Our target is a CinA C-terminal domain-containing protein from Actinomycetota. The site is a set of beta strands and a neighbouring helix, largely nonpolar, with charged residues around the rim.

The target sequence, possibly one domain of the protein, is: MSQFVITKSVIKRLTKLNKTLSVAESITAGGIAEQLTRVPGSSKVFLGGVIAYSDEIKISQLLIIKSDLKKHTAVSEQVAIEMANNVRKKFKSDYAISTTGVAGPKKAYGQKVGTVWVGISSQKESFAIALALSGDREVIRHATITSALAALERTLKP

We start from this nanobody: QVQLVESGGGMVQPGGSLRLSCAASGFRFYLFDMSWVRRAPGKGPEWVSYINFIENTIDYADSVKGRFTISRDNAKNTLYLQMNSLKPEDTALYYCARGPVRGGWVAADIWGQGTQVTVSS

A model of the two together, with the target as the first chain:
Amino acid sequence: MSQFVITKSVIKRLTKLNKTLSVAESITAGGIAEQLTRVPGSSKVFLGGVIAYSDEIKISQLLIIKSDLKKHTAVSEQVAIEMANNVRKKFKSDYAISTTGVAGPKKAYGQKVGTVWVGISSQKESFAIALALSGDREVIRHATITSALAALERTLKP
Amino acid sequence: QVQLVESGGGMVQPGGSLRLSCAASGFRFYLFDMSWVRRAPGKGPEWVSYINFIENTIDYADSVKGRFTISRDNAKNTLYLQMNSLKPEDTALYYCARGPVRGGWVAADIWGQGTQVTVSS
């Protein structure tokens, strides 16, 4: 199951549902947006997003609660959910994806390399999924993009 | 109510086989990574196997590689562990878990009650 095939499916399903998408990317640093915009017609459903690579930007641009960052760190279920919820509200999209995690080569936030949370948000629900990825920095970032798009694709199934 | 229920354990002779099942309910199984963990008598938990939700990453503890196979059926909300060439040291209570547990990682949030596997003559 290739990343581009999953991406085309996401765009097709959002188009059929007449629903929109925004993204809040930390570990993937714009990679989800880049994949989405490779698909012709993506502008009908993809609104944009925020690259929230530092805690400061998570607070100022995504309005992540400062005490939640201190309590849970940026690489956590709670912050992944808040990032997805808040980017969805910021862009007034129907769905949002968020990504936060440790790509390496060194551990960070008290977490092993490959620790990743993917947030999914809509009006109906918000949740995060935990990933434990292996490989170097580029492999982990690529796998995060694939998993995030796959999670959304499966959320969009009727 | 989120629930994981293991089954398929039992007593077998060394060299035998068993297939464990883990029935999931109360959540969208197809969105979650799944793991098998075992606890031998008098020992702490040991990771056995992991499968991600898109089934492109599968991993095993060194002690079971080549003998055990993890799989999942998303349509039936069921996780499986096929255990072949069983050894006495495989005797343990086997748990399924929702979330990644692999190589010292523990990010699982829901655990089953476990199913007992006993390998003896």

Numbering runs sequentially along each chain, not by an antibody scheme. Every structure and binding change here is computed; none is measured.

At the outset, binder L31 and F53 sit where the target's strands meet the helix, while CDR3 residues P100, R102 and W105 gather around target A132. Each variant is made from, and compared with, the best design so far, our parent sequence.

We begin with A to P at position 108, and the interface is predicted to bind worse. This CDR3 alanine has no steady target contact, and the variant cannot be placed confidently. Perhaps proline restricts the loop's backbone, but contacts cannot tell us.

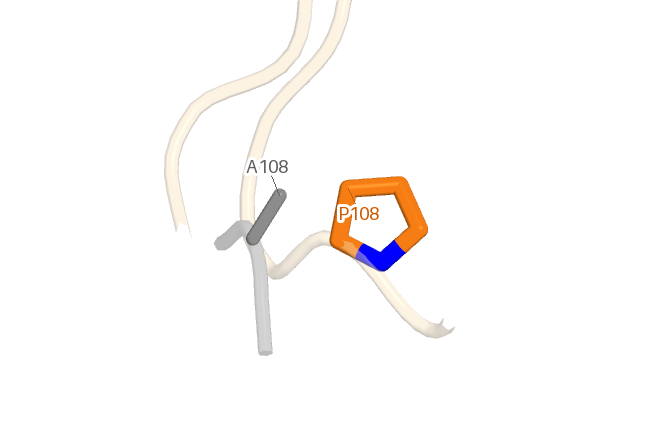
A to P at position 108, with the old side chain gray and the new orange; target residues, blue in close-ups, are too distant to appear. In every panel, a dashed line is a polar contact in that particular model; a bond that most other predictions lack is treated as absent in the text.

Next we combine D to N at position 33, F to R at position 53 and I to Q at position 54. The modelled interaction suffers. Binder D33 and I54 only graze the target, but F53, in CDR2, lies against target I129, S147, A150, A151 and R154. Arginine there plausibly brings charge into a nonpolar patch beside another arginine, though the pose is uncertain and no change is isolated.

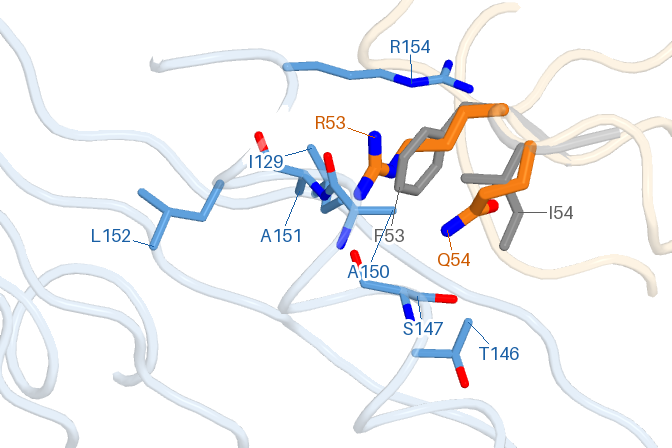
F to R at position 53 and I to Q at position 54, overlaid on the parent pose near target I129, A150 and R154.

With G to Q at position 103, predicted binding is probably about equal. This CDR3 glycine makes no lasting contact, and glutamine's placement is unresolved. We keep glycine.

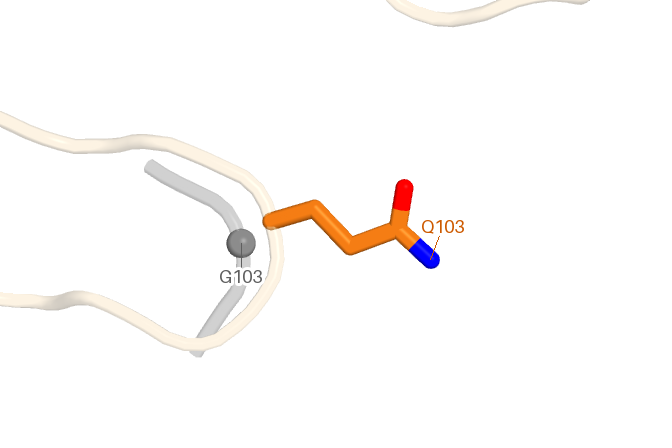
G to Q at position 103, with no target residue near enough to draw.

For F to N at position 53 alone, the prediction is weakened binding. No reliable pose emerges, but a small polar amide presumably cannot cover the surface that the ring covers between target I129 and the helix.

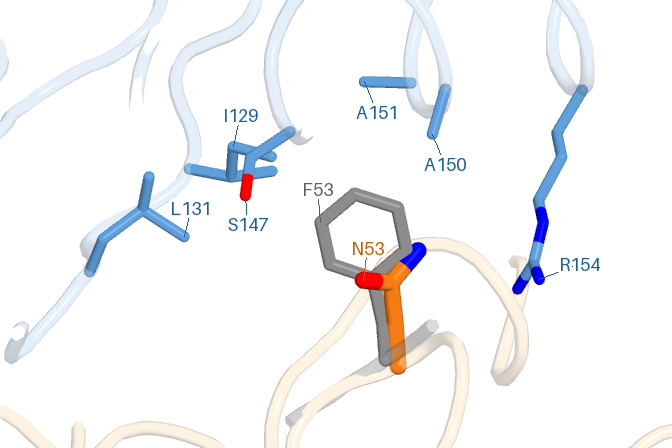
F to N at position 53, overlaid on the parent pose near target I129, A151 and R154.

For Y to D at position 30, the computed interface binds better. Both CDR1 residues rest against target R154 and make a backbone hydrogen bond to it. Aspartate adds a salt bridge to target K157, suggesting that negative charge suits this basic rim. This becomes the parent sequence.

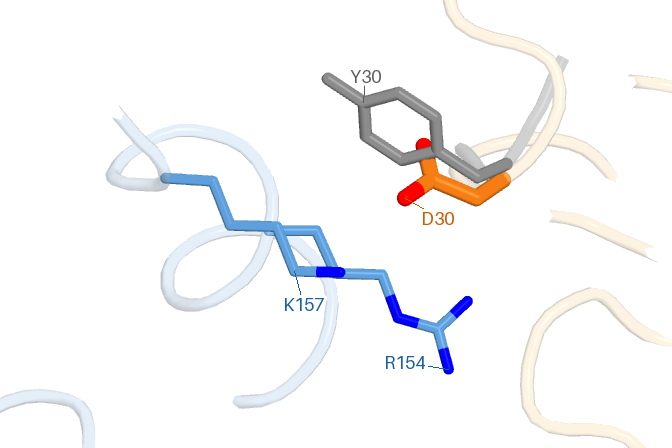
Y to D at position 30, beside target R154 and K157.

Now take R to Y at position 102: the predicted interaction suffers badly. The CDR3 arginine lies against target A132 and hydrogen-bonds to its backbone and to target S134. We lack a trustworthy pose for tyrosine, whose rigid ring may be unable to reproduce those bonds.

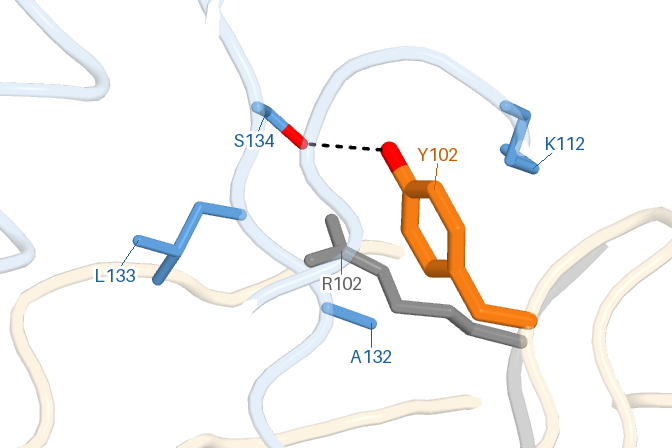
R to Y at position 102, near target A132 and S134.

The variant with F to V at position 53 probably binds far worse, according to the calculation. The parent's ring spans target L131 and the helix from S147 to R154. Valine's placement is uncertain, but being nonpolar is apparently insufficient without that reach.

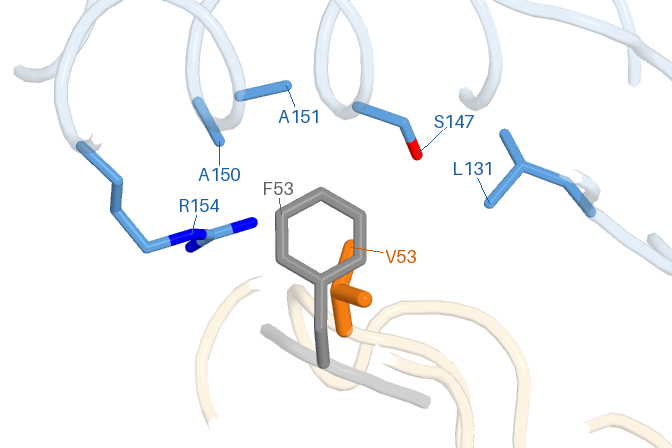
F to V at position 53, facing target L131, A150 and A151.

For F to Y at position 53, the prediction is greatly weakened binding. Tyrosine adds only a hydroxyl to the ring nestled against target L131, A150 and A151. Without a dependable pose, we can only infer that this patch lacks room or a hydrogen-bond partner for it.

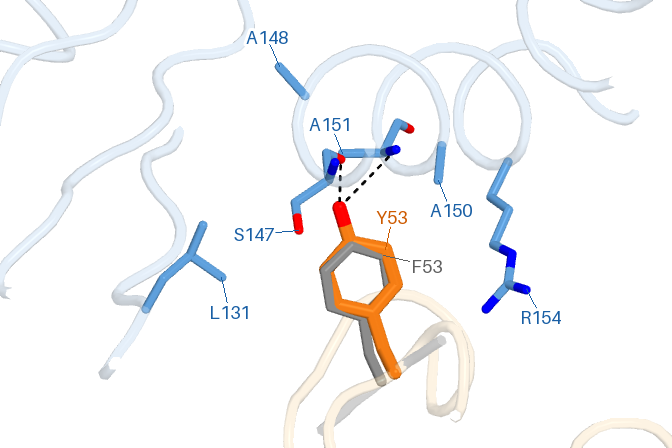
F to Y at position 53, near target L131, S147, A148 and A151.

With D to I at position 33, the interface is expected to bind much as before. Aspartate brushes target A130 through A132; isoleucine settles against L131. Binder L31 and Y50 gain contacts too, but binder R102 loses its hydrogen bond to target A132, and binder W105 leaves target K112 and G114. The gains and losses may cancel, and aspartate stays.

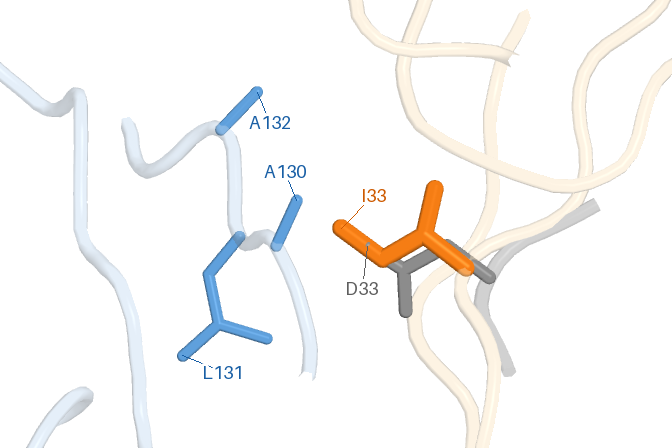
D to I at position 33, beside target A130, L131 and A132.

With G to K at position 104, the modelled interaction benefits. Glycine's backbone hydrogen bond to target K112 gives way to a glancing touch. Binder F32 gains packing against target I129, while binder D30 loses its salt bridge and R102 its packing on target A132. These contacts do not readily explain the gain, but we carry lysine forward.

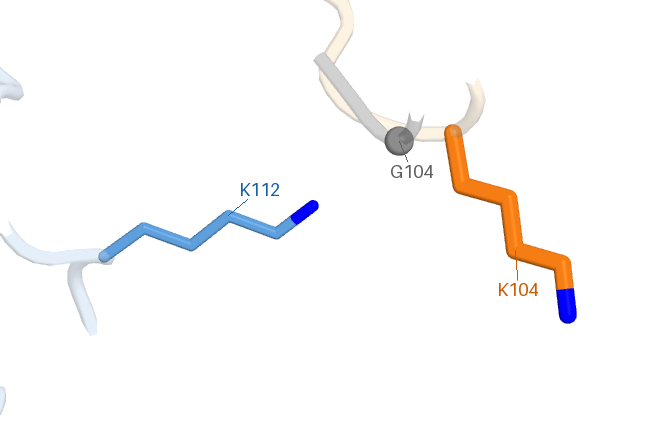
G to K at position 104, beside target K112.

Now consider R to F at position 28, L to Y at position 31 and I to L at position 54. Predicted binding is probably far worse. In the parent sequence, R28 forms a salt bridge with target E125, L31 fits against target F127, A151 and R154, and I54 skims the helix. Losing the charge pair or crowding the leucine's site could be responsible; the pose is unresolved and the changes are not separated.

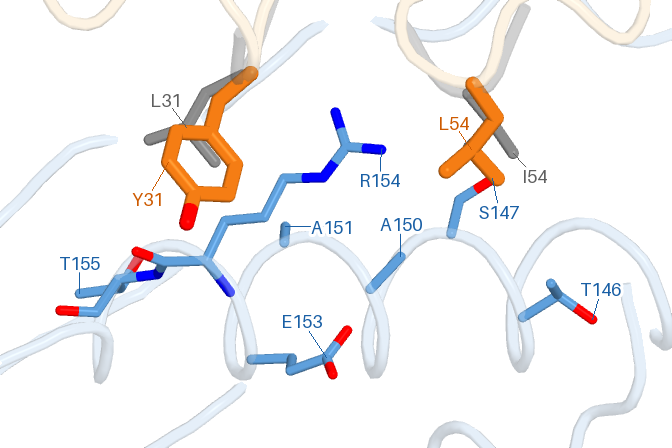
L to Y at position 31 and I to L at position 54, overlaid on the parent pose near target A150, A151 and R154.

For P to L at position 100, the computed verdict is much weaker binding. Proline lies along target A130, L131 and A132, whereas leucine cannot be reliably located. The compact ring may both fit this strand and hold CDR3 in shape.

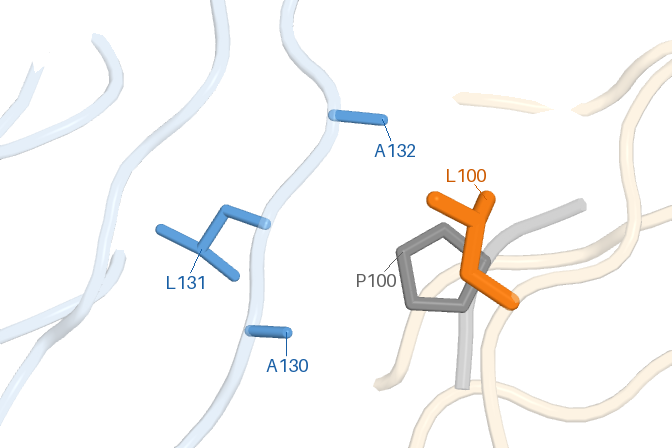
P to L at position 100, against target A130, L131 and A132.

For D to S at position 30, L to Q at position 31 and D to F at position 33, the interface is predicted to bind far worse. Beforehand, binder D30 has a backbone hydrogen bond to target R154, L31 packs around target F127, and D33 hardly reaches the strand. The new arrangement is uncertain. Polarity at 31 or bulk at 33 might hurt, but we cannot single out a change.

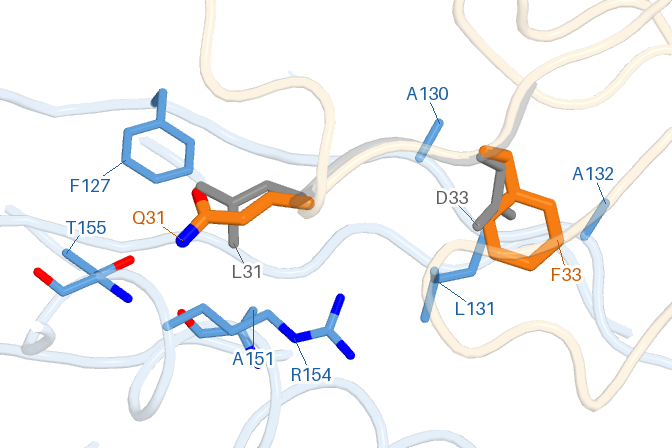
L to Q at position 31 and D to F at position 33, overlaid on the parent pose near target F127, L131 and A151.

With A to I at position 107, the predicted interaction benefits greatly. Alanine scarcely reaches target A130; isoleucine presses against both A130 and W117. Binder W105 also gains packing on target V113 and a hydrogen bond to T115. The larger nonpolar side chain seems to fill a gap and help seat CDR3. It joins the parent sequence.

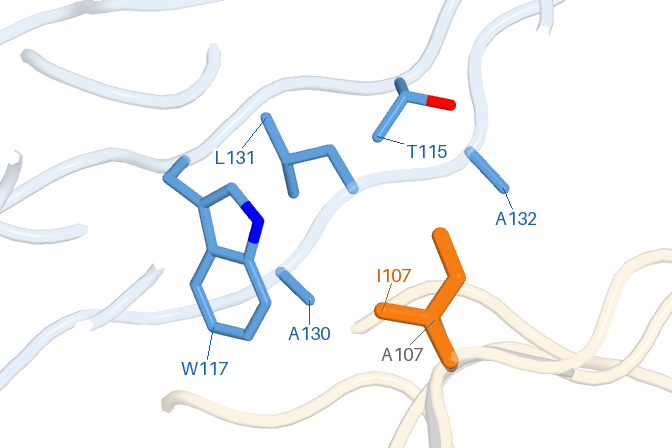
A to I at position 107, near target T115, W117 and A130.

Next come F to Y at position 32, I to L at position 54 and I to L at position 107. As modelled, this variant probably binds better. The ring at 32 stays against target I129, L54 turns a marginal touch into packing on target A150, and L107 keeps target A130 while trading W117 for T115 and A132. This looks like a refinement of shape, with no single change to credit. All three carry forward.

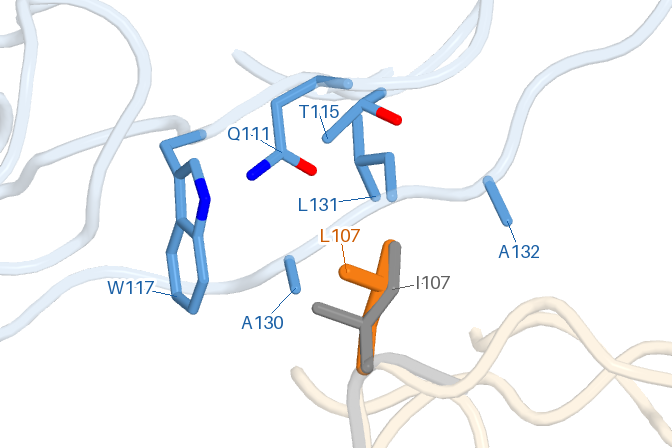
I to L at position 107, among target T115, W117, A130 and A132.

For Y to F at position 32, W to R at position 105 and V to T at position 106, the prediction is sharply weakened binding. Tryptophan covers target K112 through T115, plus A132 and L133. Arginine retains packing only on K112 and A132, and hydrogen-bonds to the V113 backbone instead of T115. Binder residue 32 slips off target I129, binder L107 loses target A132, and neither residue at 106 makes steady contact. Losing the broad indole is a plausible cause, though it is not tested alone.

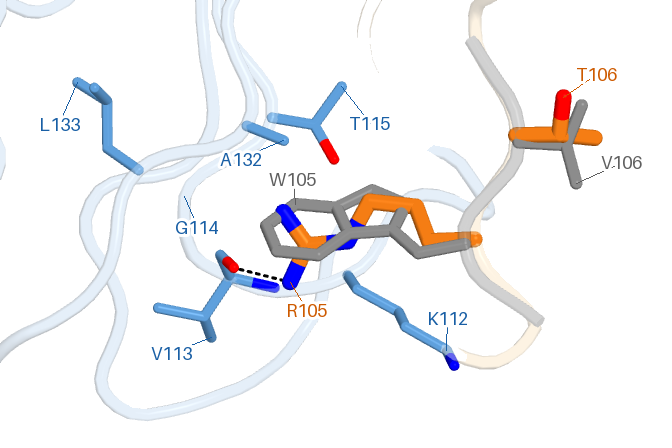
W to R at position 105 and V to T at position 106, near target K112, V113, T115 and A132.

The best-ranked design therefore carries D30, Y32, L54, K104 and L107, and is predicted to bind far better than the start. Its interface is modelled with confidence, although like charges remain close: binder R28 near target K124, and binder D109 near target E77.

Its sequence is: QVQLVESGGGMVQPGGSLRLSCAASGFRFDLYDMSWVRRAPGKGPEWVSYINFLENTIDYADSVKGRFTISRDNAKNTLYLQMNSLKPEDTALYYCARGPVRGKWVLADIWGQGTQVTVSS

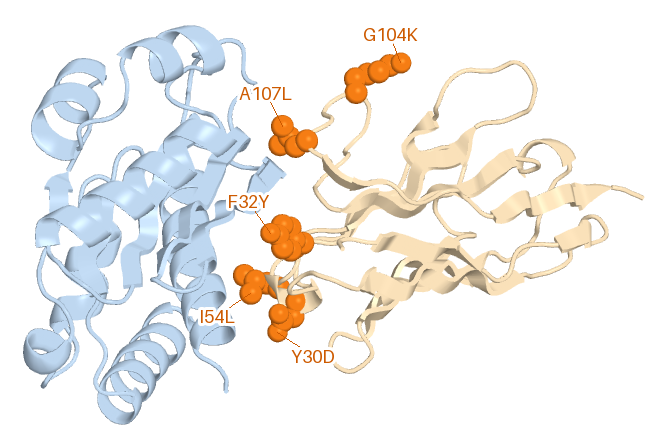
The whole complex, with the target pale blue, the binder pale orange and side chains that differ from the start as orange spheres.

So what does this target want? The predictions favor phenylalanine at binder position 53, between strand and helix, accompanied by leucines at 31 and 54 and an aromatic ring at 32. Along the strands, they favor proline at 100, hydrogen-bonding arginine at 102, broad tryptophan at 105 and a branched nonpolar side chain at 107. Around the edge, they favor aspartate at 30, lysine at 104 and arginine at 28 facing target E125. The preferences at 28, 31, 32, 54 and 105 are less certain, resting on combined changes. The predictions argue against a smaller or more polar residue at 53, even tyrosine, and against leucine at 100, tyrosine at 102 or proline at 108.